The target is nitric oxide synthase from Pseudomonadota.

Target sequence: MKINIVYATILGTSQMVAEDLEDALSEDHEVDVQDIMQVSPGDLGGDAFYVFISSTTGHGDMPDSTIDFVKSVNDTSPDLSALNFAIFGLGDQGYADTFNMGSEKLANLLTGAGATQIGTRGLFDASTGDMPEDIAIPWLEDILANMPALAEAV

Starting minibinder sequence: QITPEELIKEVKELADEEHVDLEKAVEYMREYRELRKKGLLSEEQKETYKKAMIKFFEKARNDPEGAFIKYF

The two are predicted to dock like this:
Amino acid sequence: MKINIVYATILGTSQMVAEDLEDALSEDHEVDVQDIMQVSPGDLGGDAFYVFISSTTGHGDMPDSTIDFVKSVNDTSPDLSALNFAIFGLGDQGYADTFNMGSEKLANLLTGAGATQIGTRGLFDASTGDMPEDIAIPWLEDILANMPALAEAV
Amino acid sequence: QITPEELIKEVKELADEEHVDLEKAVEYMREYRELRKKGLLSEEQKETYKKAMIKFFEKARNDPEGAFIKYF
């Protein structure tokens, strides 16, 4: 199937996760990776499944690279009801009050515009010392393993 | 490309120094990923890297200069 991975990164870690997911999935799927800074809401859709990867700022906000995308959604009120997406967040439980709020806000923006979130939001916690890809790859593989039901519904 | 031995040395130094350099930490995470994909890291090196990065991020969380402003 076609999978579009869209990352929102602060220092490059969400981009690295997107690249690792591309490497893991490209043998069985057509995978594309984009920075959200270069995506408008009108680019979303078609027959592709979307995967968003988002970092979180220290204040619990989405990365600055999302500013134009968020503004476009708010200004144009797009109908994203044909969009199916999964979302994976990066955060640090040492900042418990803001843990993974960046991906939460991005998920809410998309679902508020009518998009369908597939599976649970994936959550990476830097305080564990794990590599983000070790959490993200099994998370997305599990979502895709249930995709026969999703493909029939879409 | 950095060697495994050089990377582990650099990451331990990053974790031990007083200054918090988040951009350098991400650079070393990228180098670690590449070496790991090529199978060039021992289990001991992987464990040393993990411990060093835990130490680094604990230091970053306690840095008054801006740990709260930037996550990954």

All structures and outcomes here are computed predictions rather than measurements, so real binding may differ.

## Mutant 1: Arg36Leu

What happens with Arg36Leu, in helix 2 of the binder? The calculation disfavors it, and the starting design remains the template, the best design so far. Arg36 rests against the target's Met131 and forms salt bridges with Glu133 and Asp134. Leucine, shorter and uncharged, finds no lasting contact. The binder's Arg33 also loses its bonds to the target's Glu19 and Met16 backbone.

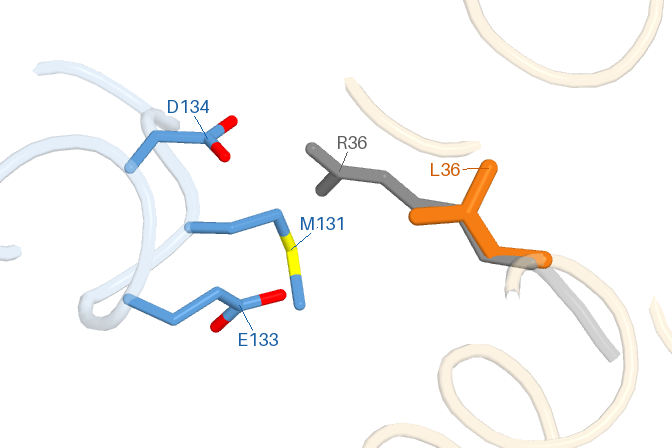
Arg36Leu, with the old side chain gray, the new one orange, and target residues Met131, Glu133 and Asp134 blue. Dashes in these pictures mark polar contacts in a single prediction; the text counts only contacts that most of the models share.

## Mutant 2: Arg33Asn

How does Arg33Asn fare, a turn earlier on that helix? It is expected to hurt and is dropped. Arginine lies against the target's Met16, hydrogen-bonds to its backbone and pairs with Glu19 and Asp20. Asparagine only grazes this surface, probably lacking the reach and charge. The binder's Arg30 picks up the target's Glu19, apparently without making up the loss.

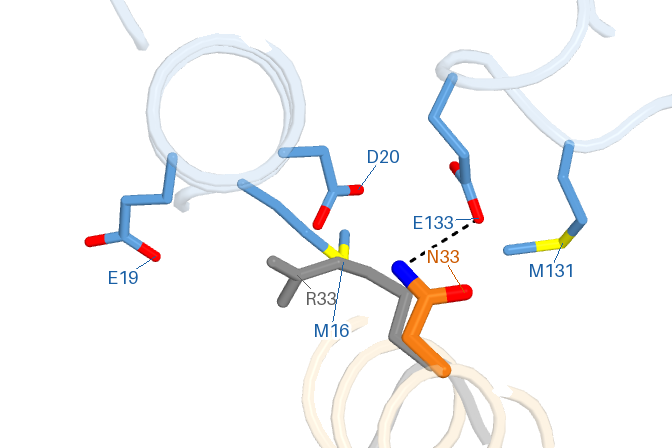
Arg33Asn beside target residues Met16, Glu19, Asp20 and Glu133.

## Mutant 3: Lys70Gln

What does Lys70Gln do in the binder's terminal loop? The modelled interface improves, and this mutant becomes the template. Lysine merely brushes the target's Gly58. Glutamine nestles among the target's Thr56, Thr57, Gly91 and Tyr95, hydrogen-bonding to Thr98 and to the backbones of Thr57, Asp92, Thr98 and Asn100, while its main chain pairs with that of Thr56.

A neutral amide both donates and accepts hydrogen bonds, which likely suits a pocket lined with backbone groups. Other contacts shift too: the binder's Phe57, Ile69 and Tyr71 now meet the target's Ala126, Ile10 and Thr13, respectively.

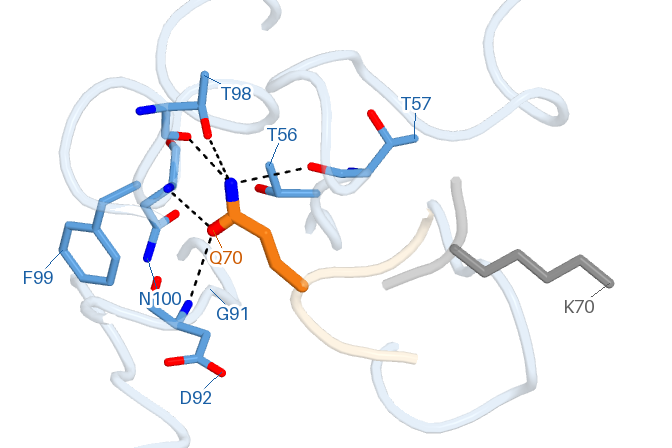
Lys70Gln, with the old binder laid onto the new pose, among target residues Thr56, Thr57, Asp92, Thr98 and Asn100.

## Mutant 4: Phe57Arg

Does Phe57Arg, in binder helix 3, make a difference? The prediction is about the same, so Phe57 stays. Either side chain leans on the target's Ala126, and arginine adds a salt bridge to Asp92. That may bring little because the binder's Arg61 already pairs with this aspartate in the starting design.

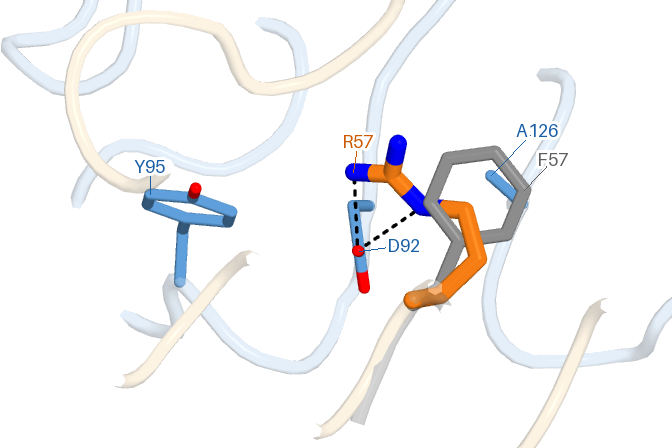
Phe57Arg near target residues Asp92, Tyr95 and Ala126.

## Mutant 5: Ala67Lys

What comes of Ala67Lys in the binder's loop? It is neither favored nor disfavored, and is not kept. Alanine only skims the target's Gly58 and Tyr95, and lysine finds no steady partner. A positive charge seems to offer little without an acidic group to pair with.

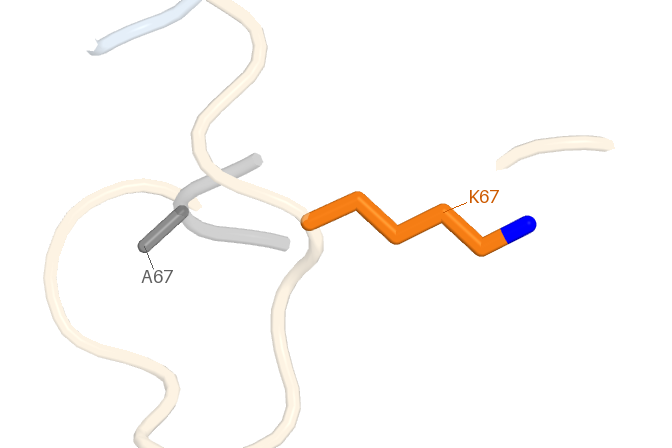
Ala67Lys, with the old binder overlaid on the new pose and no target residue close enough to draw.

## Mutant 6: Ala67Arg

And Ala67Arg at the same position? The calculation is indifferent, leaving the template as it is. Arginine makes only glancing contact with the target's Leu11. Elsewhere, the binder's Leu22 gains contact with that leucine while its Phe72 leaves the target's Thr13, with no evident net effect.

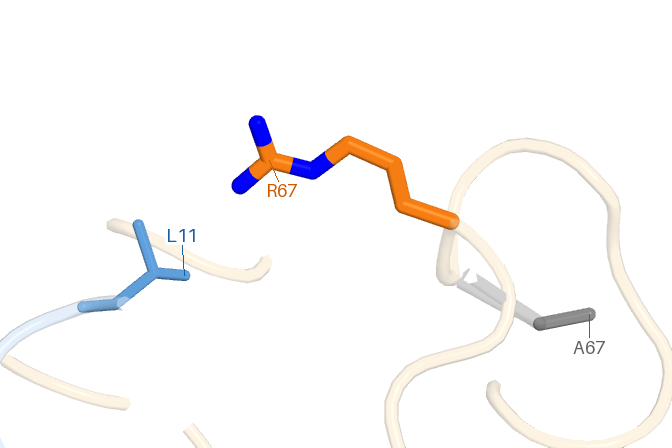
Ala67Arg near target Leu11, with the old binder overlaid on the new pose.

## Mutant 7: Ile69Gln

How does the binder's loop take Ile69Gln? The modelled interface holds level, and Ile69 is retained. Both residues sit against the target's Ile10 and hydrogen-bond to Tyr95 through their own backbone. That bond needs no particular side chain, which may explain why a polar residue can stand in for a hydrophobic one.

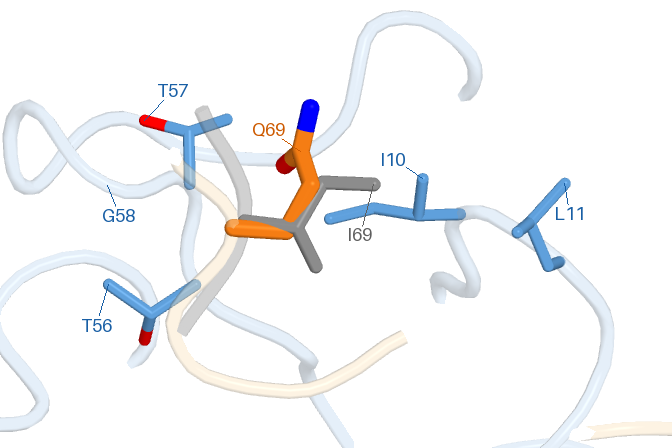
Ile69Gln with target residues Ile10, Leu11, Thr56, Thr57 and Gly58.

## Mutant 8: Ala67Asn

What is the effect of the loop swap Ala67Asn? Little change is expected, and alanine stays. Asparagine has no stable contact with the target, although the backbone of the binder's Phe72 gains a hydrogen bond to the target's Ser55. Together with the lysine and arginine mutants, this suggests that side chain 67 contributes little.

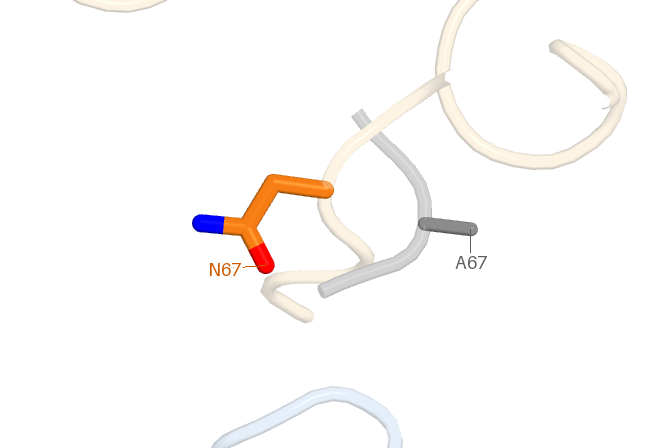
Ala67Asn, with the old binder laid onto the new pose and no target residue near enough to show.

## Mutant 9: Gln70Tyr

Where does Gln70Tyr, further along the loop, lead? The modelled interface deteriorates, so the template keeps Gln70. Glutamine's hydrogen-bond network disappears, and tyrosine only brushes the target's Thr56, Thr57 and Gly58. The binder's Ile69 also loses its bond to the target's Tyr95. Like lysine, the bulky ring seems unable to match the amide's fit and bonding pattern.

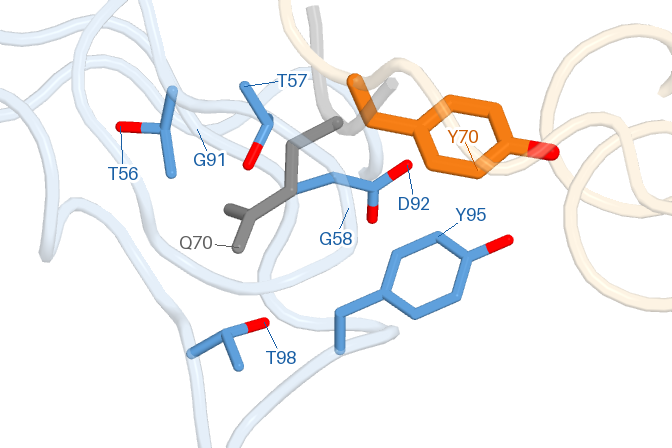
Gln70Tyr among target residues Thr56, Thr57, Gly58, Asp92, Tyr95 and Thr98.

## Mutant 10: Arg36Tyr

How does Arg36Tyr turn out in binder helix 2? This swap is disfavored and is set aside. Tyrosine preserves the contact with the target's Met131 but cannot form the salt bridges to Glu133 and Asp134. Since leucine also fares worse than arginine, charge pairing appears to be what matters here.

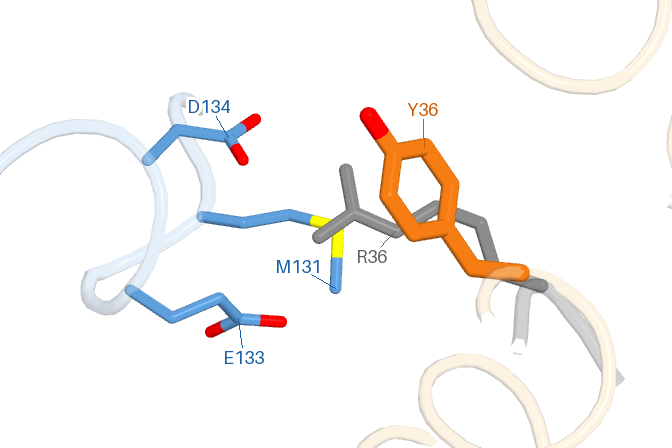
Arg36Tyr facing target residues Met131, Glu133 and Asp134.

## Mutant 11: Phe72Pro

What follows from Phe72Pro, at the binder's last residue? The calculation strongly favors it, making this the new template, with Gln70 carried along. Phenylalanine touches the target's Leu11 and Thr13, and its backbone hydrogen-bonds to Thr9 and to the main chain of Ile10 and Leu11. Proline gives up Thr9 and Thr13, keeps the rest and adds a main-chain bond to Gly12.

The binder's Glu23, Val26 and Phe68 also gain contact with the target's Leu11, Thr13 and Gly58, respectively. Proline's ring restricts its backbone, and may hold the chain end in a good position to accept hydrogen bonds from this target loop.

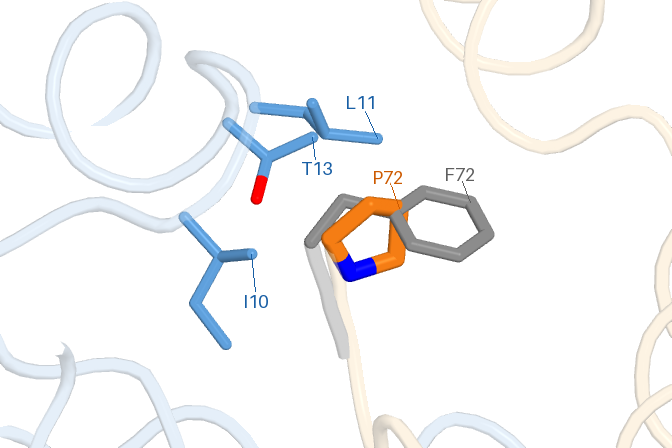
Phe72Pro against target residues Ile10, Leu11 and Thr13.

## Mutant 12: Phe68Tyr

Does Phe68Tyr in the binder's loop shift the prediction? Hardly at all, and Phe68 remains. Each aromatic residue lies against the target's Gly58, His59 and Tyr95 and makes a main-chain hydrogen bond with Gly58. The added hydroxyl finds no new partner.

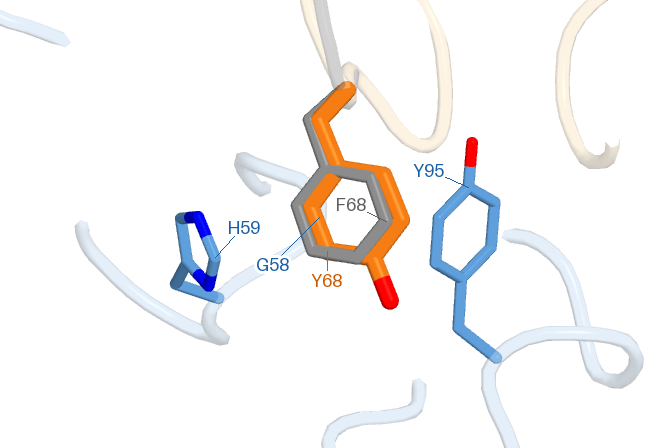
Phe68Tyr beside target residues Gly58, His59 and Tyr95.

## Mutant 13: Ala60Val

What about Ala60Val in binder helix 3? It is expected neither to help nor to hurt, and is not adopted. Alanine scarcely reaches the target's Tyr95, and the same is true of valine despite its extra bulk.

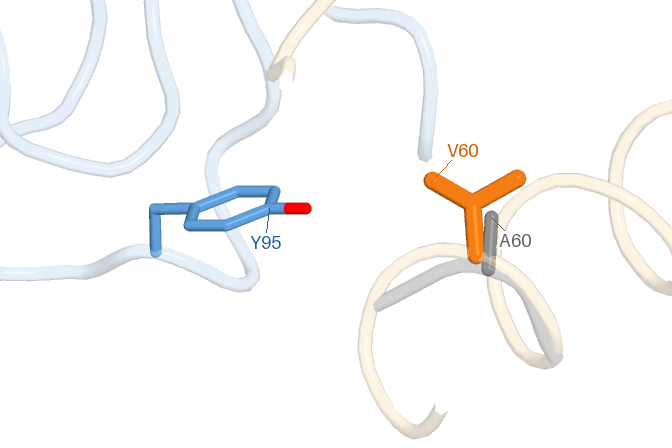
Ala60Val near target Tyr95.

## Mutant 14: Met29Ile

How does binder helix 2 respond to Met29Ile? The mutant comes out about even with the template, which keeps Met29. Both side chains graze the target's Thr13 and Met16, and isoleucine also skims Met131. The binder's Arg33 and Lys37 lose salt bridges to the target's Glu19 and Asp23, respectively. The contacts do not explain why this carries no clear cost.

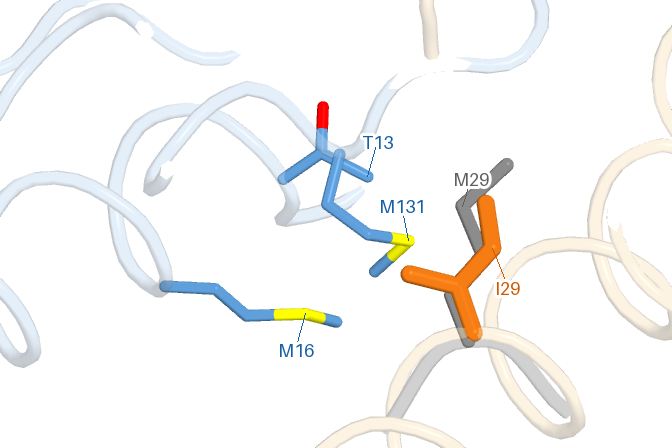
Met29Ile with target residues Thr13, Met16 and Met131.

## Mutant 15: Phe68Gly

What happens when Phe68Gly removes a side chain from the binder's loop? The calculation shows no real preference, so the template is unchanged. Packing against the target's Gly58, His59 and Tyr95 vanishes, but the main-chain hydrogen bond to Gly58 survives. Phenylalanine, tyrosine and glycine all make that bond, suggesting that the backbone counts for more here than the ring.

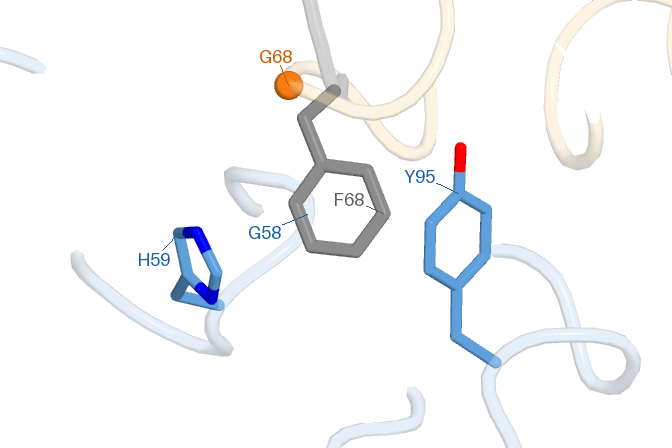
Phe68Gly next to target residues Gly58, His59 and Tyr95.

## Mutant 16: Lys50Ser

What does Lys50Ser bring to binder helix 3? The modelled interface neither improves nor deteriorates, and Lys50 stays. Lysine touches the target's Gly129 and forms a salt bridge with Asp130, whereas serine hydrogen-bonds to the Gly129 backbone. One polar contact may be compensating for the other.

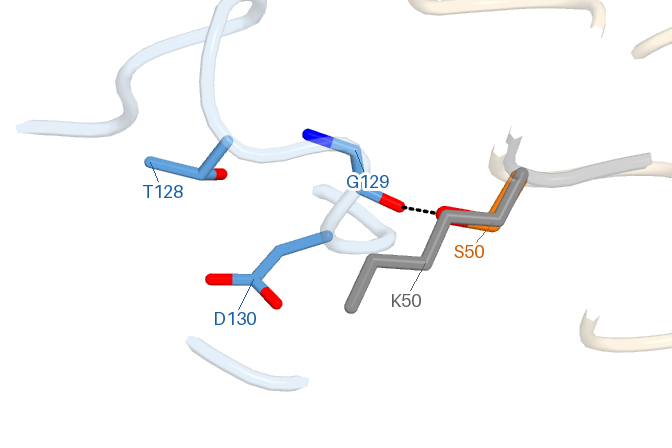
Lys50Ser alongside target residues Thr128, Gly129 and Asp130.

## What the target wants

The best design carries Lys70Gln and Phe72Pro, and the calculation favors it over the start by a wide margin.

Final sequence: QITPEELIKEVKELADEEHVDLEKAVEYMREYRELRKKGLLSEEQKETYKKAMIKFFEKARNDPEGAFIQYP

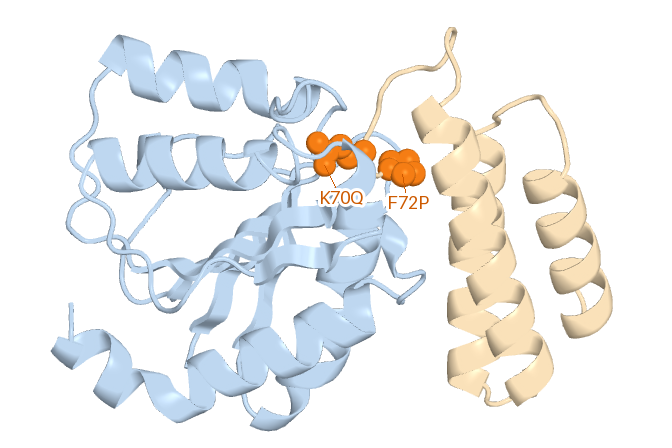
The whole final complex, with the target pale blue, the binder pale orange, and the changed side chains Gln70 and Pro72 as orange spheres.

The predictions favor a terminal loop that hydrogen-bonds to the target's backbone. Glutamine at binder position 70 suits the pocket around the target's Thr56, Thr57, Asp92, Thr98 and Asn100, where lysine and tyrosine scarcely engage. Proline is preferred to phenylalanine at 72, against the target's Ile10, Leu11 and Gly12.

On helix 2, they favor long, positive side chains: Arg33 for the target's Glu19 and Asp20, and Arg36 for its Glu133 and Asp134. Binder positions 29, 50, 57, 60, 67, 68 and 69 tolerate the swaps tried, with no predicted gain from added bulk or charge. By these calculations, the changes to avoid are neutral replacements for either arginine and loss of the amide at 70.